# Shaping a minibinder against a Bacteroidota DUF1987 domain-containing protein

Target sequence: MDIIILKETYDTPKVVLDKDKGIFEISGRSYPEDTAEFYIPILGWITEYVENANENTKFVFKMDYFNSSSYKPFLDILLKLSKLSAAGGNVQVEWYYKEGDWNVKEAGEEFAEIVDLSFTYKTFE

Starting binder: MTEEEKERLVERAERFLIILPLAFGEDDLSEEELEREIERFFRRRGLSPEGKDGPYVREVKREFLADFRRRLARRAAQ

Predicted complex (target, then binder):
């Protein structure tokens, strides 16, 4: 399965999706000019991954910022992971937020209330 | 609850109510389902329509449902 490695830009996040190493991370800032165009290949990768997933999946969100247009793709990712968990996969979401950034932490909590997944909240500087 | 706490809670509810229809598909979310999810949102935070802050919970729920209806009406008119 191919690896996705996208470098962080000013308005798009870093993305690392590597099945063999068990690395699943989205980090940085997300307010792409064309949100669907940016996230389509990421969502496609995850759709393929969940059909033959690792025994354990730890998906990391480590966002400095994300806009409301990013809600739908984030939710789509989380719903695909929720289906994997419901099918017996061991899935965890690690949701990082900058210390004191209650907006990012609370957004994670609100996503977690809607999807059926275990979130772990961690701070970073 | 203080006014600051109420204002912050409304901001959280607004974000929750943006995310929720995306999960259901906007066309598949009924007003009844939305009402139940708003109440569930408040109950997770220790607030209920029957409790001490009941009038507040009911008022906020009413306002969000009205806003949802206005958004649906604008979409239908386009």
């Amino acid at each position: 399965m191919d690896i996705i490695i996208l470098k962080e830009t000013y308005d798009t996040p870093k993305v690392v999706l590597d099945k063999d190493k068990g690395i699943f991370e989205i980090s940085g800032r997300s307010y792409p000019e064309d949100t669907a165009e940016f996230y389509i290949p990421i969502l496609g990768w995850i759709t393929e991954y969940v059909e033959n997933a690792n025994e354990n999946t730890k998906f990391v969100f480590k966002m400095d910022y994300f806009n409301s247009s990013s809600y739908k793709p984030f939710l789509d990712i989380l719903l695909k992971l929720s289906k994997l968990s419901a099918a017996g996969g061991n899935v965890q979401v690690e949701w990082y937020y900058k210390e004191g950034d209650w907006n990012v932490k609370e957004a994670g909590e609100e996503f977690a209330e809607i999807v059926d997944l275990s979130f772990t909240y961690k701070t970073f500087e | 609850m203080t006014e600051e706490e109420k204002e912050r809670l409304v901001e959280r509810a607004e974000r929750f109510l943006i995310i929720l229809p995306l999960a259901f598909g906007e066309d598949d979310l009924s007003e009844e389902e939305l009402e139940r999810e708003i109440e569930r949102f408040f109950r997770r935070r220790g607030l209920s329509p029957e409790g001490k802050d009941g009038p507040y919970v009911r008022e906020v729920k009413r306002e969000f449902l009205a806003d949802f209806r206005r958004r649906l009406a604008r979409r239908a008119a386009q």

The site on the target is helical. Tyr71, Leu75, Leu79, Ala107, Phe111 and Ile114 form a hydrophobic patch, bordered by Lys72, Asn103 and an acidic strip of Glu106, Glu109, Glu110 and Glu113. The binder lays helix 1 across both surfaces, while helix 2 reaches Glu113.

All structures and binding outcomes here are computed, and none comes from an assay. Each mutant is built on, and compared with, the current lead. Substituted residues always belong to the binder, and the partners they touch belong to the target.

## Helix 1 and the hydrophobic patch

Ile19Met changes a helix 1 residue that rests against Tyr71, Phe111 and Ile114. It renders the binder more potent at binding the target in the prediction, and becomes the current lead. Met19 keeps those partners and adds Leu75 and Glu110, although binder Arg15 stops packing against Glu110. The longer, unbranched side chain probably spreads across the patch more easily than isoleucine.

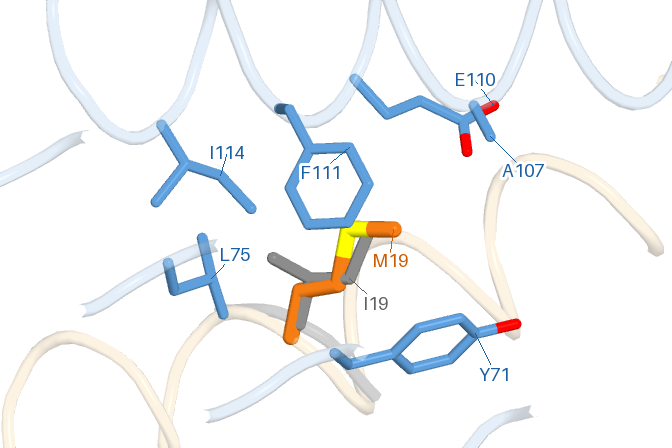
Ile19Met near target Tyr71, Leu75, Phe111 and Ile114, with the old side chain gray, the new one orange and target residues blue. These views use one predicted model apiece and draw its polar contacts as dashes; only those that persist from model to model count as bonds in the text.

Phe16His/Leu22Met/Ala23Asn/Phe24Leu also stays within helix 1. Phe16 lies against Glu110 and Ile114, Leu22 against Tyr71 and Lys72, and Ala23 against Leu75, while Phe24 has no steady partner. Here is the call: predicted binding is sharply down. No reliable bound arrangement emerges. Polar histidine and asparagine may suit the hydrophobic surface poorly, but no substitution is tested alone.

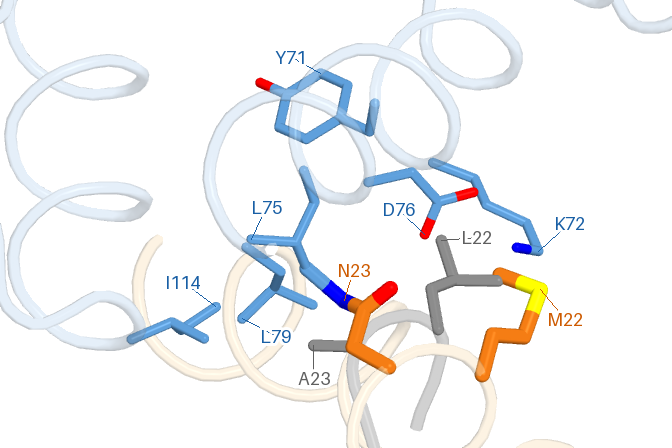
Leu22Met and Ala23Asn near target Tyr71, Lys72 and Leu75.

## Where the patch meets the acidic strip

Arg12Glu/Phe16Glu/Ala23Lys/Arg44Leu replaces Phe16 and Ala23 along with two arginines. Arg12, on helix 1, forms salt bridges to Glu106, Glu109 and Glu110, and Arg44, on helix 2, pairs with Glu113. The predicted effect on binding is a large reduction, with no dependable placement on the target. Repulsion between the new glutamates and the acidic strip is a plausible contributor.

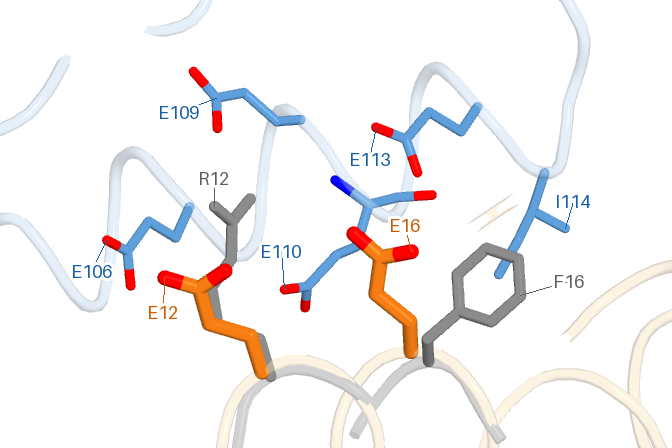
Arg12Glu and Phe16Glu, overlaid on the earlier design's pose, near target Glu106, Glu109, Glu110 and Ile114.

Phe16Tyr/Met19Leu/Phe41Met/Arg44Lys alters the packing residues Phe16 and Met19, the Glu113 partner Arg44, and Phe41 on helix 2, which only grazes Glu110 and Glu113. The set is predicted to render the binder far less potent. Its position on the target is uncertain, so contacts cannot explain why such conservative changes cost so much.

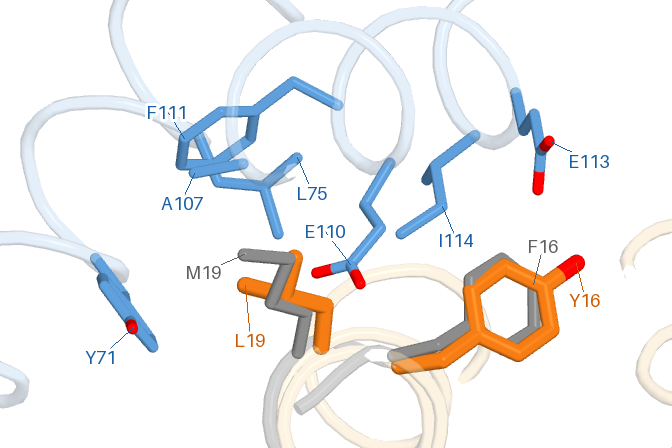
Met19Leu and Phe16Tyr near target Tyr71, Leu75, Glu110, Phe111 and Ile114.

Arg12Glu/Met19Leu/Leu20Gln/Arg44Gln replaces two salt-bridging arginines, the methionine on the patch, and Leu20, which touches Ile114 from helix 1. The computed call is that binding is far down, without a convincing complex. Lost positive charge and thinner hydrophobic cover could both contribute.

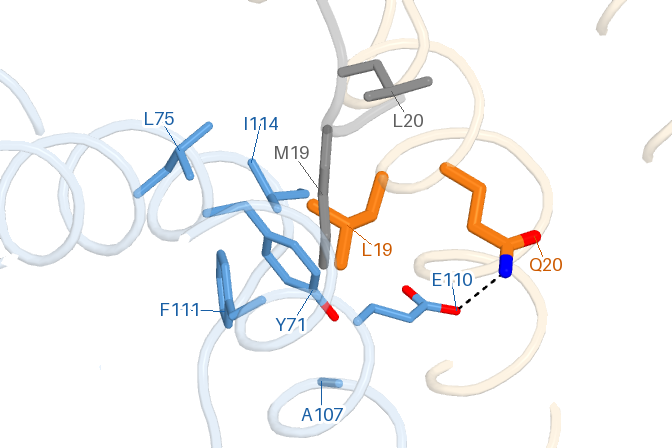
Met19Leu and Leu20Gln near target Leu75, Phe111 and Ile114.

Arg45Asp reverses the charge of a helix 2 residue that pairs with Glu113. Its modelled effect, judged against the current lead, is a steep reduction in binding. The binder no longer settles into a reliable pose. Aspartate cannot keep the salt bridge and probably repels the acidic strip, so even this peripheral position appears to matter.

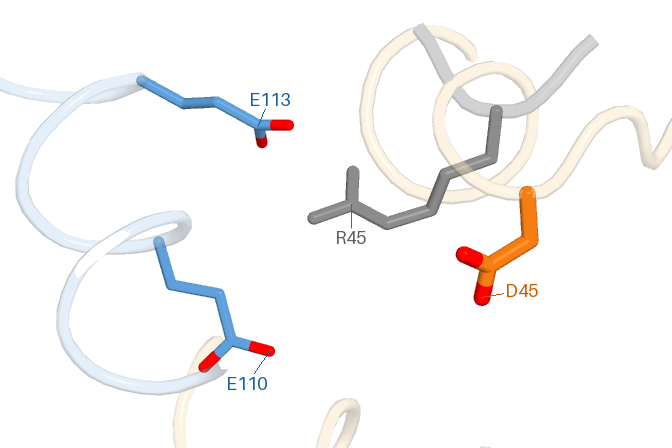
Arg45Asp near target Glu110 and Glu113.

Phe16Ile/Leu20Lys/Leu22Ile/Phe41Gln changes both residues that flank Met19 on Ile114, the leucine on Tyr71 and Lys72, and the lightly touching Phe41. It renders the binder much less potent in the model, and no trustworthy pose appears. Removing aromatic rings and putting a charge beside Ile114 may disrupt packing, though the effects cannot be separated.

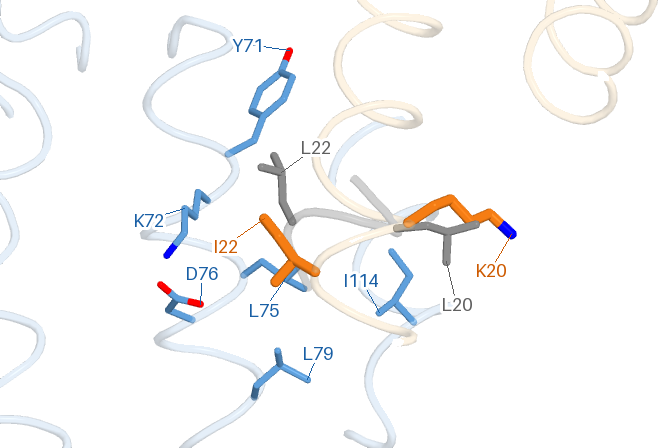
Leu22Ile and Leu20Lys near target Tyr71, Lys72 and Ile114.

## Around and behind the binding face

Leu17Phe/Glu33Asp/Val57Leu/Phe64Ile involves position 17 on helix 1, 33 on helix 2, and 57 and 64 on helix 3. None has a steady target contact. The call here is that predicted binding is up, and this mutant becomes the current lead. The new residues also stay clear of the target, but binder Phe16 now packs against Glu113 as well. Altered packing within the binder might position helix 1 better, although the contacts say little about the cause.

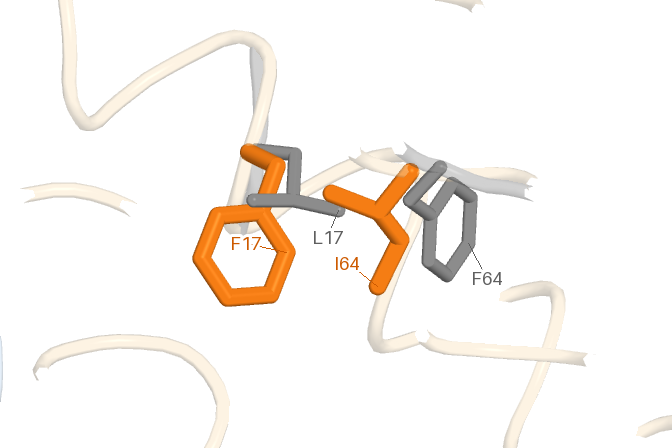
Leu17Phe and Phe64Ile, with no target residue close enough to be drawn.

Glu11Arg/Phe24Gln/Ile38Leu/Tyr56Phe likewise changes residues without steady partners: 11 and 24 on helix 1, 38 on helix 2 and 56 on helix 3. The predicted effect on binding is an improvement, so all four carry forward into the current lead. Arg11 just brushes Asn103, the others remain off the target, and Met19 loses its Glu110 contact. A more positive binder may suit this acidic site, but Arg11 cannot be credited on its own.

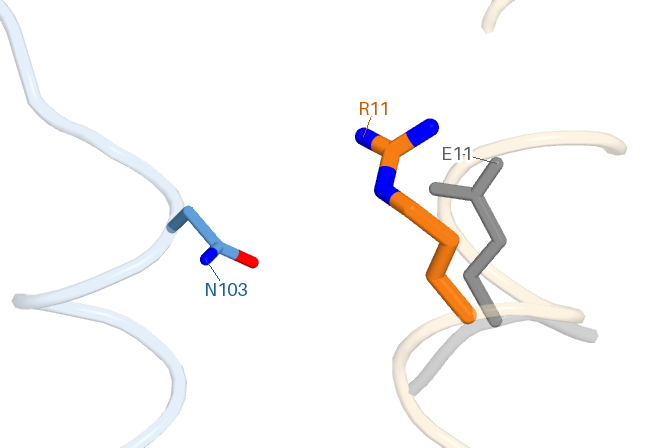
Glu11Arg near target Asn103.

Glu14Ser/Met19Ile/Pro49Leu/Phe56Val restores isoleucine where Met19 covers Tyr71, Leu75, Phe111 and Ile114. Glu14 on helix 1, Pro49 in a loop and Phe56 have no steady partners. The mutant is expected to be far less potent, and its binding mode is unresolved. Undoing the methionine may contribute, but the starting design docks with isoleucine, so the scaffold changes may matter too.

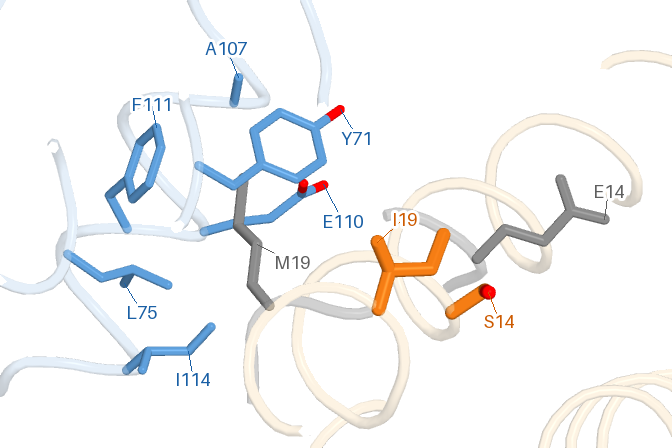
Met19Ile and Glu14Ser, overlaid on the earlier design's pose, with target Tyr71, Leu75, Phe111 and Ile114.

## The middle of helix 1 and its neighbors

Arg15Ala/Ile18Tyr/Met19Phe/Arg44Asp alters Met19, Arg44 and two more helix 1 residues. Arg15 lies against Tyr71 and Ala107 while pairing with Glu110, and Ile18 touches Tyr71. Predicted binding is sharply down, and the binder cannot be placed with confidence. The new rings may crowd Tyr71, while the arginine replacements give up attraction to the glutamates.

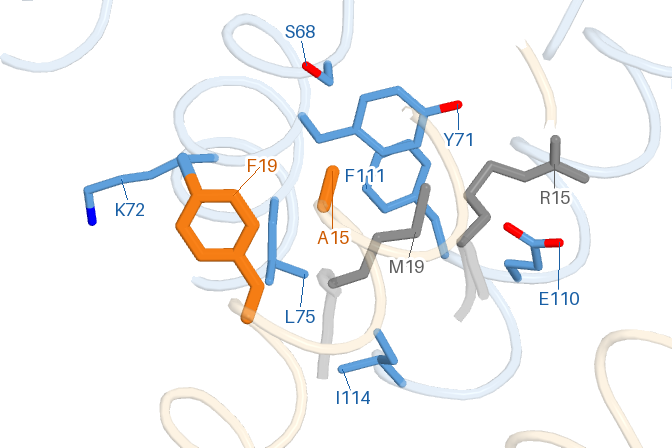
Met19Phe and Arg15Ala near target Tyr71, Leu75, Glu110 and Phe111.

Phe16Leu acts alone on the ring that now spans Glu110, Glu113 and Ile114. The computed effect on binding is a large reduction. Leu16 reaches only Ile114, and new packing of binder Arg15 and Met19 against Glu110 does not compensate. The broad ring probably covers the glutamates' nonpolar stems in a way leucine cannot.

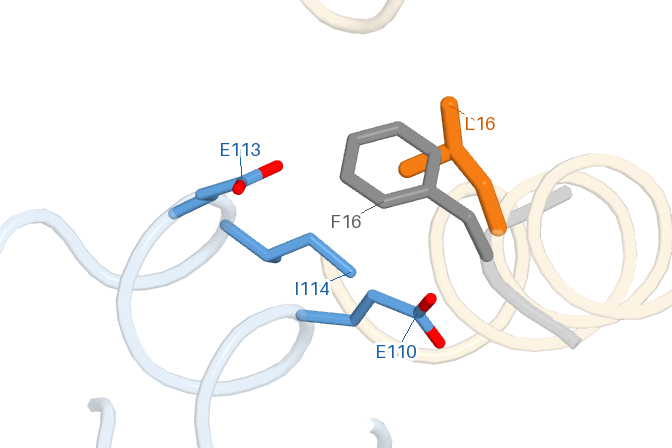
Phe16Leu near target Glu110, Glu113 and Ile114.

Arg15Lys/Leu22Arg/Arg44Tyr/Arg45Lys replaces the arginines paired with Glu110 and Glu113, plus Leu22, which now rests on Lys72 and Leu75. This is predicted to render the binder much less potent, and no credible pose results. Arg22 may be repelled by Lys72, and tyrosine cannot keep the salt bridge at 44, but neither is isolated.

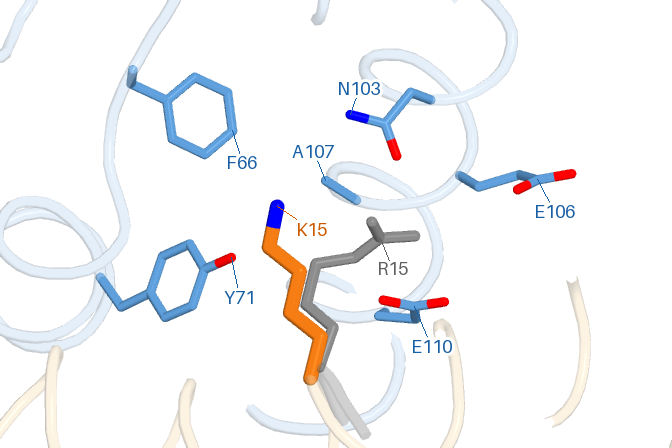
Arg15Lys, overlaid on the earlier design's pose, near target Tyr71, Ala107 and Glu110.

Arg12Asn/Phe17Tyr/Met19Ile/Asp28Asn changes Met19 on the patch and Arg12, which now packs on Glu106 and pairs with Glu109 and Glu110. Phe17 and the loop residue Asp28 have no steady partners. The modelled call is that binding is far down. Asn12 hydrogen-bonds to Glu106 and touches Glu110, but the salt bridges are gone. Ile19 misses Tyr71, binder Phe16 loses Glu110 and Glu113, and positions 17 and 28 stay off the target. Charge pairing and packing both seem to suffer.

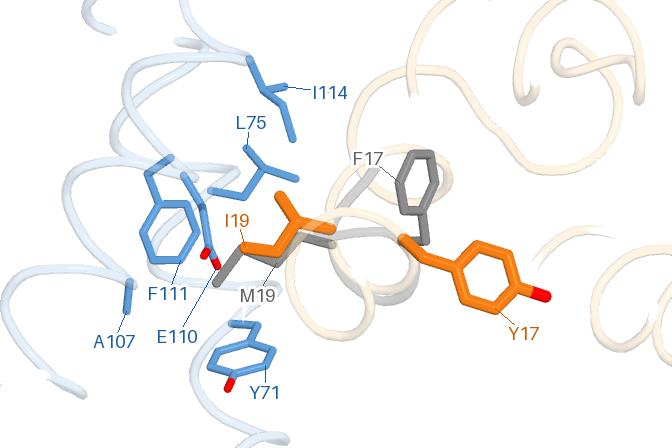
Met19Ile and Phe17Tyr, with target Tyr71, Leu75, Phe111 and Ile114.

Arg15Glu reverses the charge of the residue linking Tyr71 and Ala107 with Glu110. Its predicted effect is a severe reduction in binding, leaving no reliable pose. Arginine offers a long stem for packing and a positive tip for pairing, whereas glutamate is shorter and probably repels Glu110.

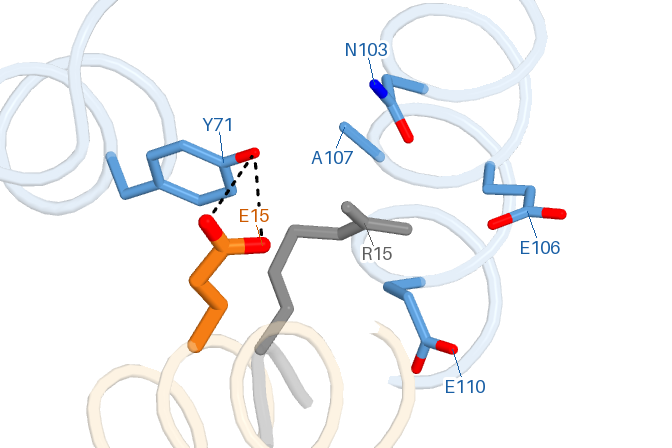
Arg15Glu near target Tyr71, Glu106, Ala107 and Glu110.

Arg15Gln/Leu22Lys/Arg44Lys/Arg45Lys again changes the arginines facing Glu110 and Glu113, and the leucine on Lys72 and Leu75. It renders the binder far less potent in the prediction. Gln15 keeps only Tyr71, and Lys22 has no steady partner. Lys44 holds Glu113, Lys45 switches to Glu106 and Glu110, and binder Phe41 gains Glu110. Meanwhile binder Arg12 loses Glu109, Ile18 loses Tyr71 and Leu20 loses Ile114. Salt bridges from helix 2 apparently cannot make up for a looser helix 1.

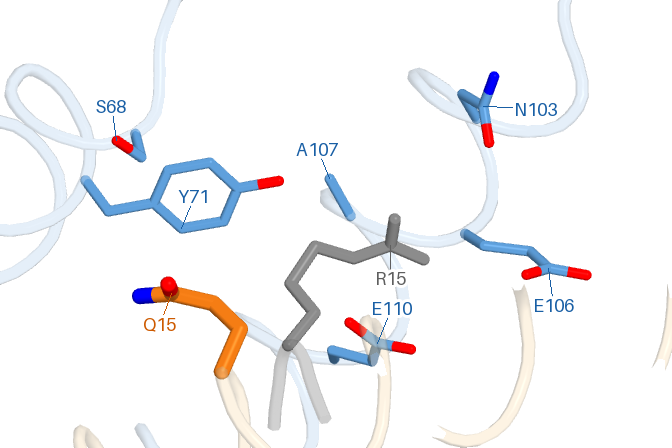
Arg15Gln near target Tyr71, Ala107 and Glu110.

## What the target wants from a binder

The best design combines Ile19Met, Leu17Phe/Glu33Asp/Val57Leu/Phe64Ile and Glu11Arg/Phe24Gln/Ile38Leu/Tyr56Phe. It has a confidently modelled interface and is predicted to bind far better than the starting design.

Final binder: MTEEEKERLVRRAERFFIMLPLAQGEDDLSEEDLERELERFFRRRGLSPEGKDGPFLREVKREILADFRRRLARRAAQ

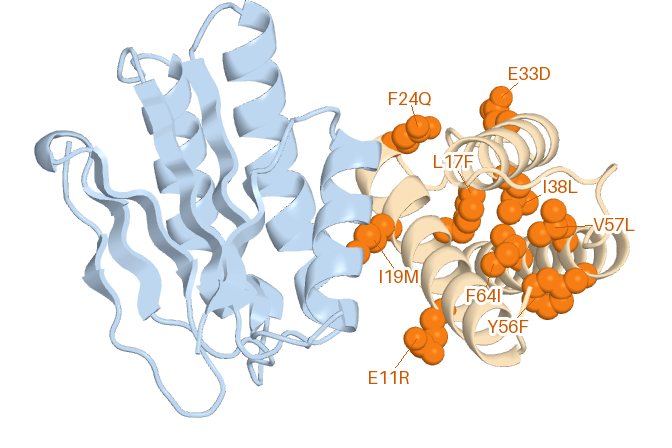
The final complex, with the target pale blue, the binder pale orange and side chains that differ from the start as orange spheres.

The predictions favor a hydrophobic face on helix 1, edged with positive charge. Binder position 19 suits a flexible methionine reaching target Tyr71, Leu75, Phe111 and Ile114, and position 16 favors phenylalanine over leucine. Ile18, Leu20, Leu22 and Ala23 complete the nonpolar face, though they are only varied in combinations.

Binder arginines 8, 12, 15, 44 and 45 meet the target's glutamates, with the most direct evidence at 15 and 45, where acidic replacements alone sharply weaken predicted binding. Residues away from the interface can also help, at least in groups. The models argue against negative charge facing the acidic strip, trading away the ring at 16 and, more tentatively, polar or charged side chains on the hydrophobic patch.